# Editing a nanobody against an MpsC domain-containing protein

The target is the Na+-translocating membrane potential-generating system MpsC domain-containing protein from Bacillota.

Target sequence: MTKERMNAIRIIDELIAYFFAQQITDINIDLDYGLSQTEISVQGPCKEEPADLDQLEDVLNSERQEELEEYYSSLLGENRNYHELNLLGALVDGADITFDNQQLSITVYRKRS

Starting nanobody, numbered sequentially along the chain: QVQLQESGGGLVQAGGSLRLSCAASGTFSIINTMGWYRQAPGKERELVASISRYDFTKYADSVKGRFTISRDNAKNTVYLQMNSLKPEDTAVYYCAVTVRRSPGSYGSTTYWGQGTQVTVSS

Here is the predicted structure of the unmutated complex.
């Protein structure tokens, strides 16, 4: 499995974990795994706006750090309980978060290196 | 309240080019997504192209390789360069802009332009 495919799987895993933490189990996932970019969108019903969306926004829209990406890629599988937003921020180049009409939607973007 | 100023439509011969533009102004926190939809007579409105605030793009299969979307965040303007136009591209083209309504809120609203006619003669 290529490094980029592994990273896409890891991103989806962390997004689903975030949704589960918000008690969202009716989840729709859209993966657009292109030649030069990956876009992942996850959405589901959510009664109340999650309290940590500002923190999530900041982490997901911080500059991606190649050193952290390499570190977390080497730990995949051994850190099975890891749900930190910092891992997600290390793997993505930006995100759009919306919460409207009791629907949470997170779309993340990653450029291929 | 957001207002959209569209321009660039018109009549062109097949194989020709047009460039659409749409400038957003008004009160908003962040413009998330800008794009273009089109609707031909008797058909449903369809996505043509969209671009995120991180310059990630999507295109309808029917326009890939011929159309290019871009945005200028300093001017809050989106552009659609349409090359190698075909008669089936004839439609009303609508600018669509999705904004985050206010600071500290994650609600979003999509605003639509009034539409500009693009007609491609054979």
């Amino acid at each position: 499995m290529t490094k980029e495919r592994m990273n896409a799987i890891r991103i989806i895993d962390e997004l689903i974990a975030y949704f589960f933490a918000q008690q969202i189990t009716d989840i729709n996932i859209d993966l657009d795994y292109g030649l030069s970019q990956t876009e992942i969108s996850v959405q589901g019903p959510c009664k109340e706006e999650p309290a940590d969306l500002d923190q999530l926004e900041d982490v997901l829209n911080s500059e991606r750090q190649e050193e952290l990406e390499e570190y977390y890629s080497s730990l995949l599988g051994e850190n099975r309980n890891y749900h930190e937003l910092n891992l997600l921020g290390a793997l993505v180049d930006g995100a759009d978060i919306t919460f409207d009409n009791q629907q949470l939607s997170i779309t993340v973007y990653r450029k291929r290196s | 309240q957001v207002q959209l100023q569209e321009s660039g439509g018109g009549l062109v011969q097949a194989g020709g080019s047009l460039r659409l533009s749409c400038a957003a102004s008004g009160t908003f926190s962040i413009i998330n997504t800008m794009g273009w939809y089109r609707q031909a007579p008797g058909k449903e409105r369809e996505l043509v192209a969209s671009i995120s605030r991180y310059d990630f793009t999507k295109y309808a299969d029917s326009v890939k390789g011929r159309f290019t979307i871009s945005r200028d965040n300093a001017k809050n303007t989106v552009y659609l360069q349409m090359n190698s136009l075909k008669p089936e591209d004839t439609a009303v083209y609508y600018c669509a802009v999705t904004v985050r309504r206010s600071p500290g809120s994650y609600g979003s609203t999509t605003y639509w332009g009034q539409g500009t006619q693009v007609t491609v003669s054979s």

All structures and outcomes described here come from computational prediction, not measurement, and may not reflect real binding.

1. The edit p.Ser52Asp is evaluated for its predicted effect on binding, and the call is strongly unfavorable. In the starting design, Ser52 of CDR2 rests against target Tyr109, whereas the variant cannot be placed reliably on the target. A carboxylate may be poorly tolerated against this aromatic ring, with target Asp96 nearby. The starting design remains the current lead.

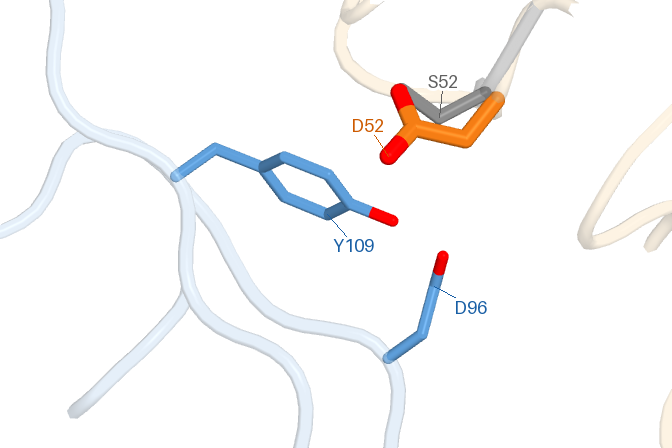
Close-up of p.Ser52Asp laid onto the earlier design's pose, with the old side chain gray, the new one orange and target Asp96 and Tyr109 blue. Each close-up shows one of several predicted models, with close polar atoms joined by dashes; the text goes by what most predictions agree on, which may be fewer bonds.

2. Predicted binding strength for the p.Phe56Trp/p.Arg100His variant is far lower than for the current lead. Phe56 in CDR2 lies against the target's strand residues Gln37, Tyr109, Arg110 and Lys111, while Arg100 in CDR3 forms a salt bridge with target Glu57. No dependable binding mode emerges. The larger indole may fit poorly, and histidine is shorter than arginine and mostly uncharged, but the two effects cannot be separated.

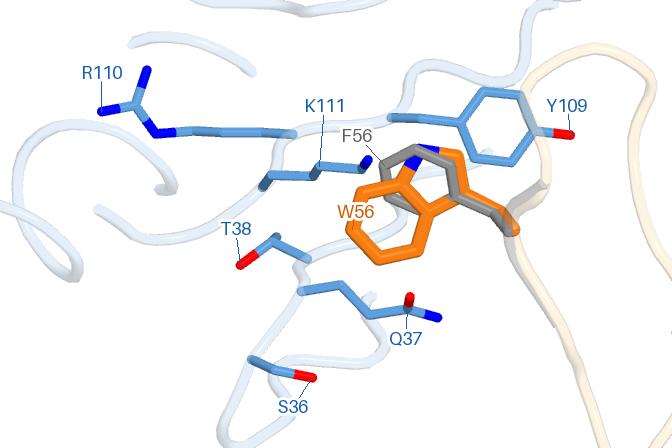
p.Phe56Trp overlaid on the earlier design's pose, with target Ser36, Gln37, Thr38, Tyr109, Arg110 and Lys111.

3. Modeling suggests that, upon p.Arg100Asn, the binder loses affinity for the target. The short, neutral amide cannot reproduce the salt bridge to Glu57 on the target's helix, and the variant's placement is uncertain. The ion pair probably contributes in this design, and the edit is dropped.

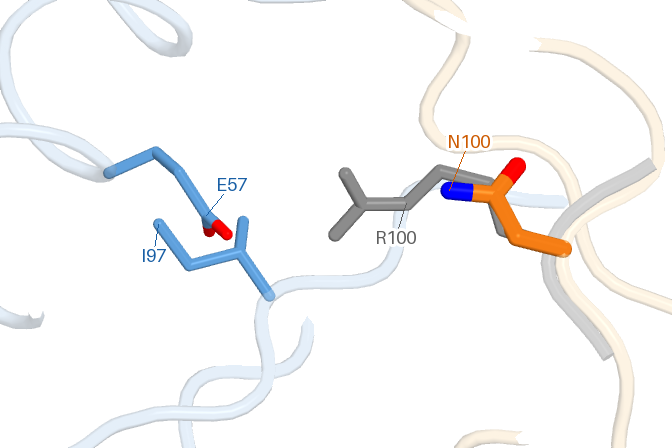
p.Arg100Asn, shown with target Glu57 and Ile97.

4. Assessing p.Arg53Ser/p.Tyr106Arg suggests much poorer predicted binding. Arg53 in CDR2 pairs with target Glu57 and Asp96 and hydrogen-bonds to the backbone of Ala95. Tyr106 in CDR3 sits against the target's Leu53, Glu57, Ile97, Thr98 and Phe99, with hydrogen bonds to Asp54 and to the backbones of Leu53, Asp54 and Phe99. The variant has no credible pose, and losing either well-connected side chain could account for that.

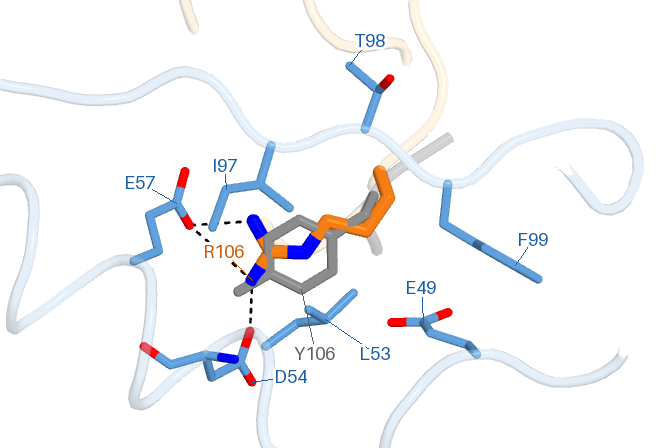
p.Tyr106Arg among target Glu49, Leu53, Asp54, Glu57, Ile97, Thr98 and Phe99.

5. For the substitution set p.Tyr54Arg/p.Arg101Leu, the prediction is that it greatly underperforms the current lead. Tyr54 in CDR2 covers target Gly94, Ala95 and Tyr109 and hydrogen-bonds to Asn61 and the Ala95 backbone. Arg101 in CDR3 makes a salt bridge with target Asp100. The model finds no trustworthy arrangement for the variant. Arginine may be too long or too charged for position 54, and leucine cannot form an ion pair, though neither edit is tested alone.

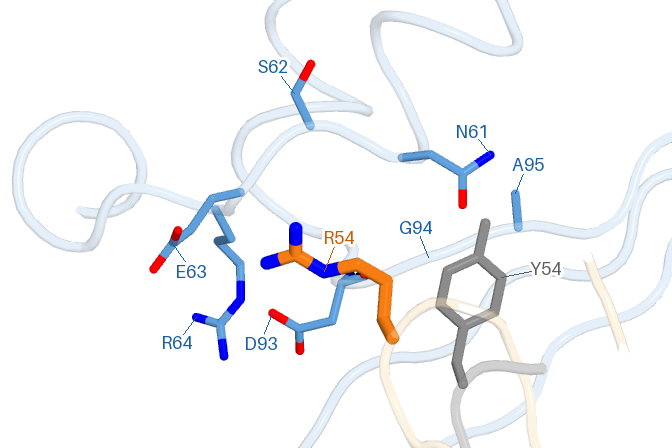
p.Tyr54Arg beside target Asn61, Ser62, Glu63, Arg64, Asp93, Gly94 and Ala95.

6. With p.Arg101Thr/p.Tyr106Lys in place, the target is expected to be engaged far worse than by the current lead. The binder gives up both the charge that pairs with target Asp100 and the ring that lies between the target's helix and strand, and its position becomes uncertain. Although acidic residues border the ring's site, a flexible lysine is probably a poor match for the nonpolar target side chains there.

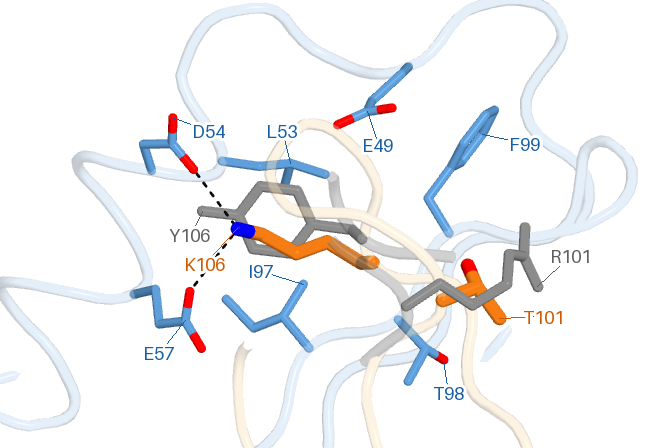
p.Tyr106Lys and p.Arg101Thr, with target Glu49, Leu53, Asp54, Glu57, Ile97, Thr98 and Phe99.

7. The pair p.Arg100Asn/p.Ser108Gln is evaluated for its predicted effect on binding, and the call is neutral. Asn100 makes no lasting contact with the target, but Gln108 in CDR3 settles against target Thr98, which serine only grazed. Elsewhere, binder Asn32 and Arg53 lose their contacts with target Asp96, and binder Ser52 leaves target Tyr109. Since p.Arg100Asn alone is unfavorable in step 3, the glutamine appears to compensate, so that salt bridge is not indispensable. Neither edit is kept.

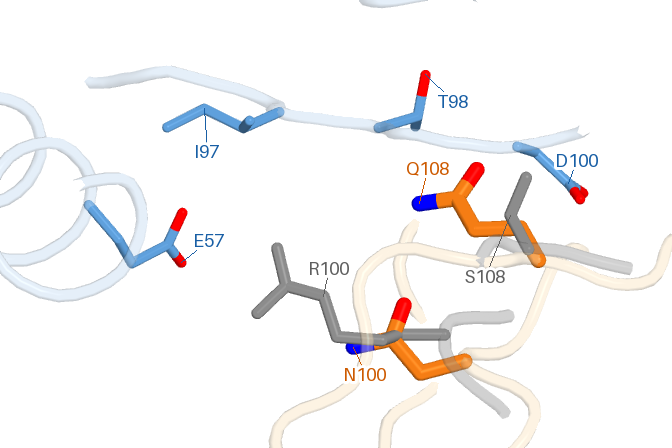
p.Ser108Gln and p.Arg100Asn, with target Glu57, Ile97, Thr98 and Asp100.

8. Modeled binding strength for the p.Tyr106Leu variant is far lower than for the current lead, and no reliable complex is obtained. This step isolates position 106. Leucine retains nonpolar character but lacks the flat ring and the hydroxyl that can hydrogen-bond to target Asp54. Hydrophobicity alone therefore seems insufficient, and the site probably depends on tyrosine's shape, its polar tip or both.

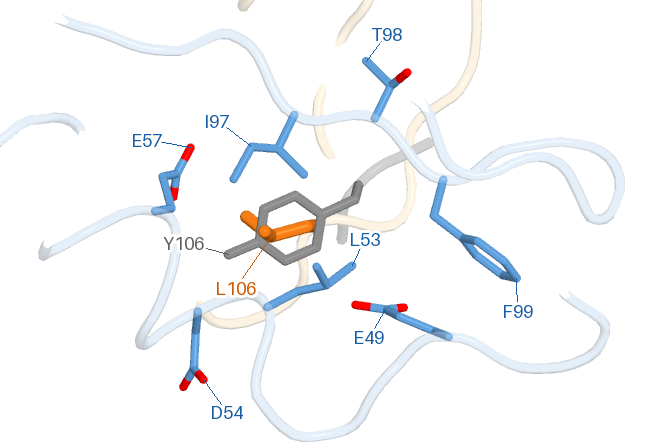
p.Tyr106Leu among target Glu49, Leu53, Asp54, Glu57, Ile97, Thr98 and Phe99.

9. Modeling suggests that, upon p.Asn32Tyr/p.Ser52Thr, the binder gains affinity for the target. In CDR1, Asn32 touches only target Asp96, whereas Tyr32 extends across Asp96 and Thr98 and hydrogen-bonds to the backbone of Ile97. Thr52 keeps the contact with target Tyr109, and binder Ser108 acquires a backbone hydrogen bond to target Asp100. Wider coverage of the strand is a plausible explanation, although threonine's added methyl may also help. Both edits are carried forward as the current lead.

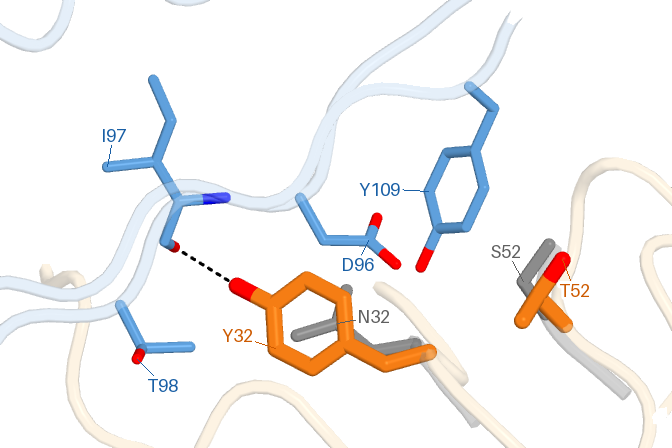
p.Asn32Tyr and p.Ser52Thr, with target Asp96, Ile97, Thr98 and Tyr109.

10. Assessing p.Tyr54Gly suggests much poorer predicted binding. Glycine removes the side chain that lies over target Gly94, Ala95 and Tyr109 and reaches Asn61, and the variant has no convincing placement. The position probably needs enough bulk to occupy this patch, and glycine may also loosen CDR2. The edit is discarded.

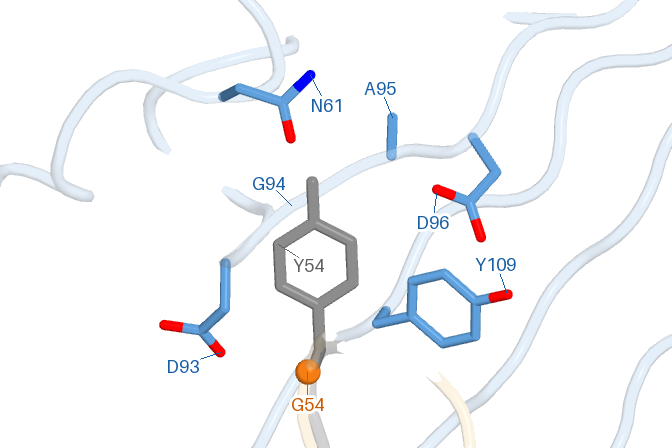
p.Tyr54Gly superposed on the earlier design's pose, with target Asn61, Asp93, Gly94, Ala95, Asp96 and Tyr109.

11. For the substitution set p.Gly107Asn/p.Ser108Thr, the prediction is that it outperforms the current lead. Gly107 in CDR3 makes only marginal contact by this stage, while Asn107 hydrogen-bonds to target Asp100 and the Phe99 backbone. Thr108 keeps its backbone bond to target Asp100, adds a side-chain bond to it and leans on Thr98. Binder Tyr32 also comes to rest on target Ile97, while binder Arg101 loses its salt bridge with Asp100. Short polar groups seem to suit this stretch of strand. Both edits enter the current lead, with the credit undivided.

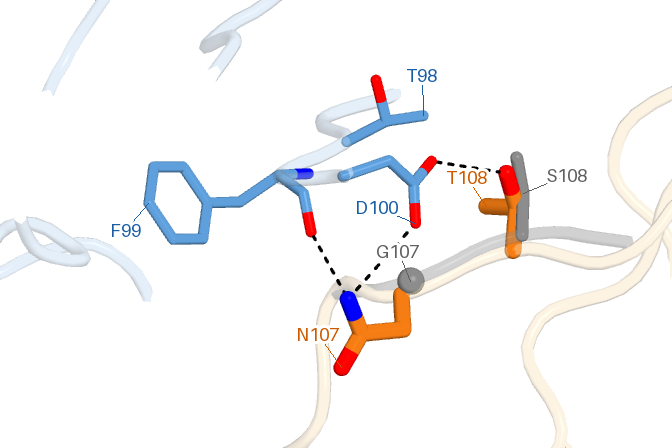
p.Ser108Thr and p.Gly107Asn, with target Thr98, Phe99 and Asp100.

12. With p.Phe56Leu/p.Tyr106Thr in place, the target is expected to be engaged far worse than by the current lead. Two aromatic rings give way to smaller side chains, one at target Tyr109 and the other at target Leu53 and Phe99, and the binding mode is unresolved. Threonine has a hydroxyl but little of tyrosine's reach. Given step 8, that change could suffice, so little can be concluded about leucine at binder position 56.

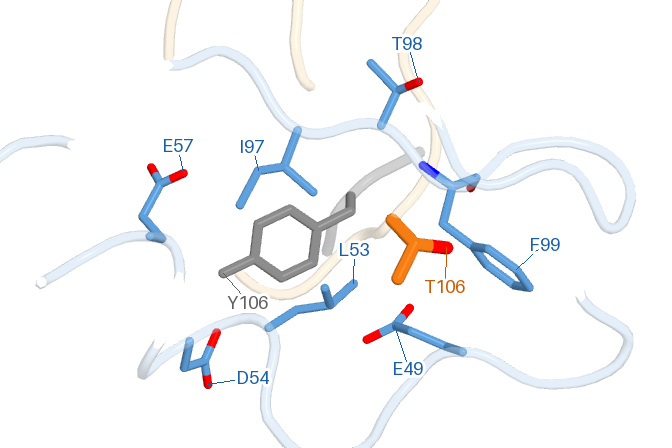
p.Tyr106Thr set on the earlier design's pose, with target Glu49, Leu53, Asp54, Glu57, Ile97, Thr98 and Phe99.

13. The pair p.Tyr32Phe/p.Tyr54Met is evaluated for its predicted effect on binding, and the call is neutral. Phe32 stays on target Asp96 and Thr98 but loses Ile97. Met54 lies against target Asp93 and Tyr109 without tyrosine's hydrogen bonds. Binder Arg53 now bonds to target Asn61, and binder Phe56 trades target Arg110 for Thr38 and Glu39. Binder Lys58 loses its salt bridge to target Glu39, and binder Asn107 its bond to target Asp100. Gains and losses apparently balance, suggesting that neither tyrosine is strictly required. The current lead is unchanged.

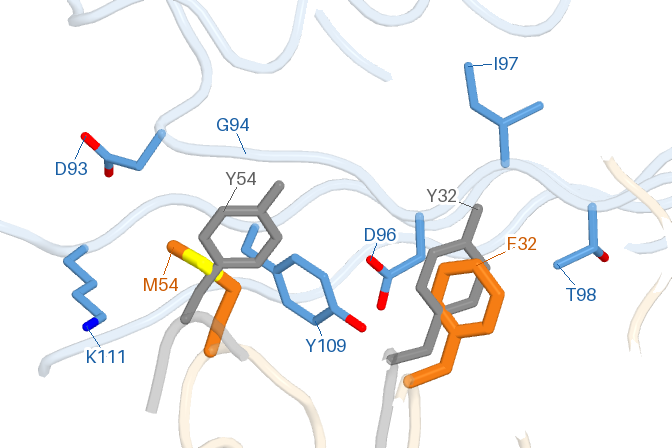
p.Tyr54Met and p.Tyr32Phe, with target Asp93, Gly94, Asp96, Ile97, Thr98, Tyr109 and Lys111.

14. Predicted binding strength for the p.Arg53Ile/p.Thr57Leu variant is far lower than for the current lead, with no well-defined complex. Isoleucine puts a hydrocarbon where arginine bridges target Glu57 and Asp96. Thr57 in CDR2 bonds to target Gln37 through its backbone, which leucine could in principle preserve. The lost charge is thus the likelier cause, though the pairing leaves this unproven.

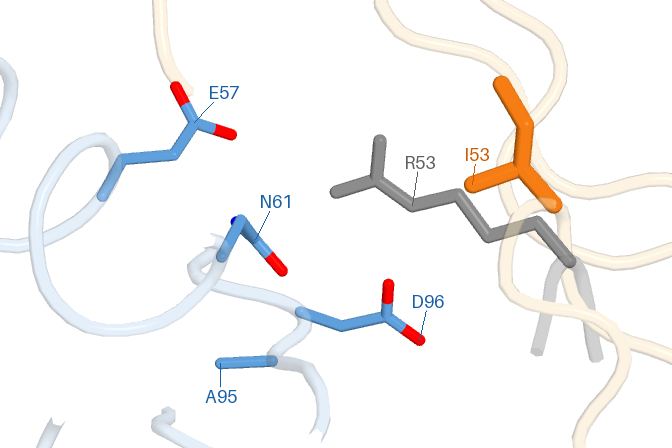
p.Arg53Ile beside target Glu57, Asn61, Ala95 and Asp96.

15. Modeling suggests that, upon p.Tyr54Gln, the binder gains affinity for the target. Like tyrosine, Gln54 lies against target Gly94 and Tyr109 and hydrogen-bonds to Asn61 and the Ala95 backbone. It gives up the packing against Ala95 but adds a hydrogen bond to target Asp96. A neutral amide can both donate and accept, which probably suits this polar patch while still filling it. The variant becomes the current lead.

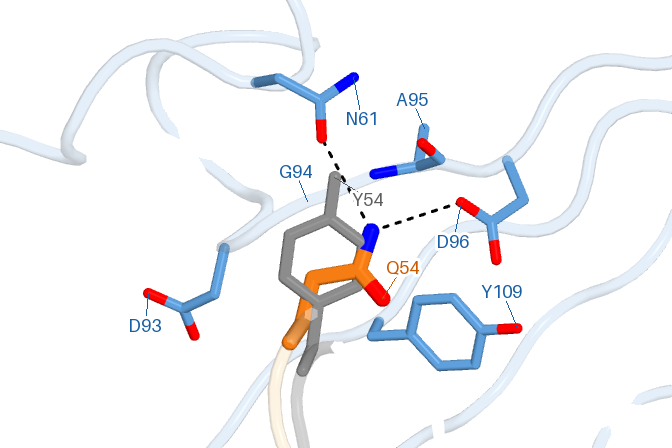
p.Tyr54Gln, with target Asn61, Asp93, Gly94, Ala95, Asp96 and Tyr109.

16. Assessing p.Ile30Ser/p.Val99Ala suggests essentially unchanged predicted binding. Ile30 in CDR1 only brushes target Glu57, and Ser30 has no persistent contact. Binder position 99, in CDR3, makes none as either valine or alanine. Both positions appear peripheral to recognition, and the edits are not retained.

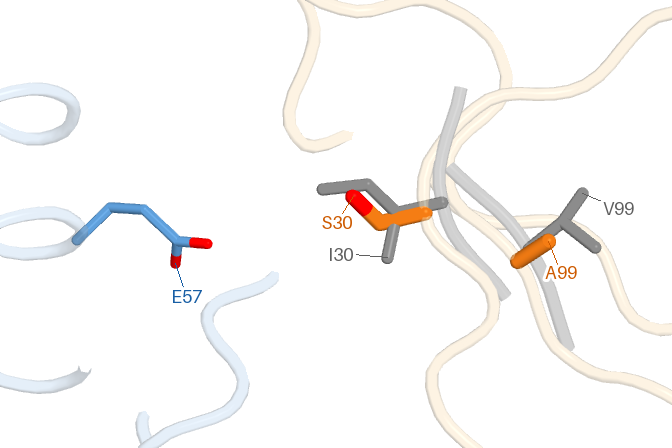
p.Ile30Ser and p.Val99Ala, with target Glu57.

The best design overall is that of step 15, carrying p.Asn32Tyr/p.Ser52Thr/p.Tyr54Gln/p.Gly107Asn/p.Ser108Thr. It is predicted to bind far better than the starting design, with a confidently modeled interface.

Final sequence: QVQLQESGGGLVQAGGSLRLSCAASGTFSIIYTMGWYRQAPGKERELVASITRQDFTKYADSVKGRFTISRDNAKNTVYLQMNSLKPEDTAVYYCAVTVRRSPGSYNTTTYWGQGTQVTVSS

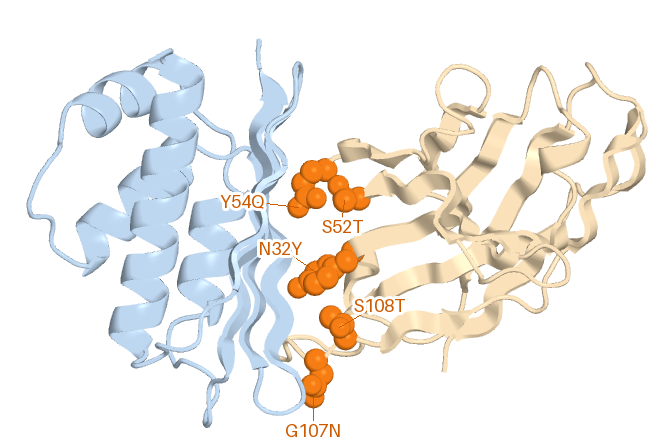
The whole final complex, with the target pale blue, the binder pale orange and the side chains that differ from the start as orange spheres.

Against this target, the predictions favor a binder that spans the acidic helix and the neighboring strands. Binder Tyr106 supplies a hydroxyl-bearing ring between target Leu53, Asp54 and Phe99, and every variant replacing it fares far worse. Binder Arg53 supplies positive charge between target Glu57 and Asp96, and it is best retained, as is Phe56 over target Tyr109, although both are changed only alongside other edits. Binder Arg100 and Lys58 add salt bridges to target Glu57 and Glu39, whose loss can apparently be offset.

Around this core, the predictions favor an aromatic ring at binder position 32, a small neutral side chain at 52 and a medium-length neutral one at 54, with glutamine preferred to tyrosine. Asparagine at 107 and threonine at 108 are favored as a pair, though of their contacts only that of Thr108 with target Thr98 stands out in the final model. The changes to avoid are aspartate at 52, glycine at 54 and the loss of tyrosine at 106, together with, less certainly, the removal of charge at 53.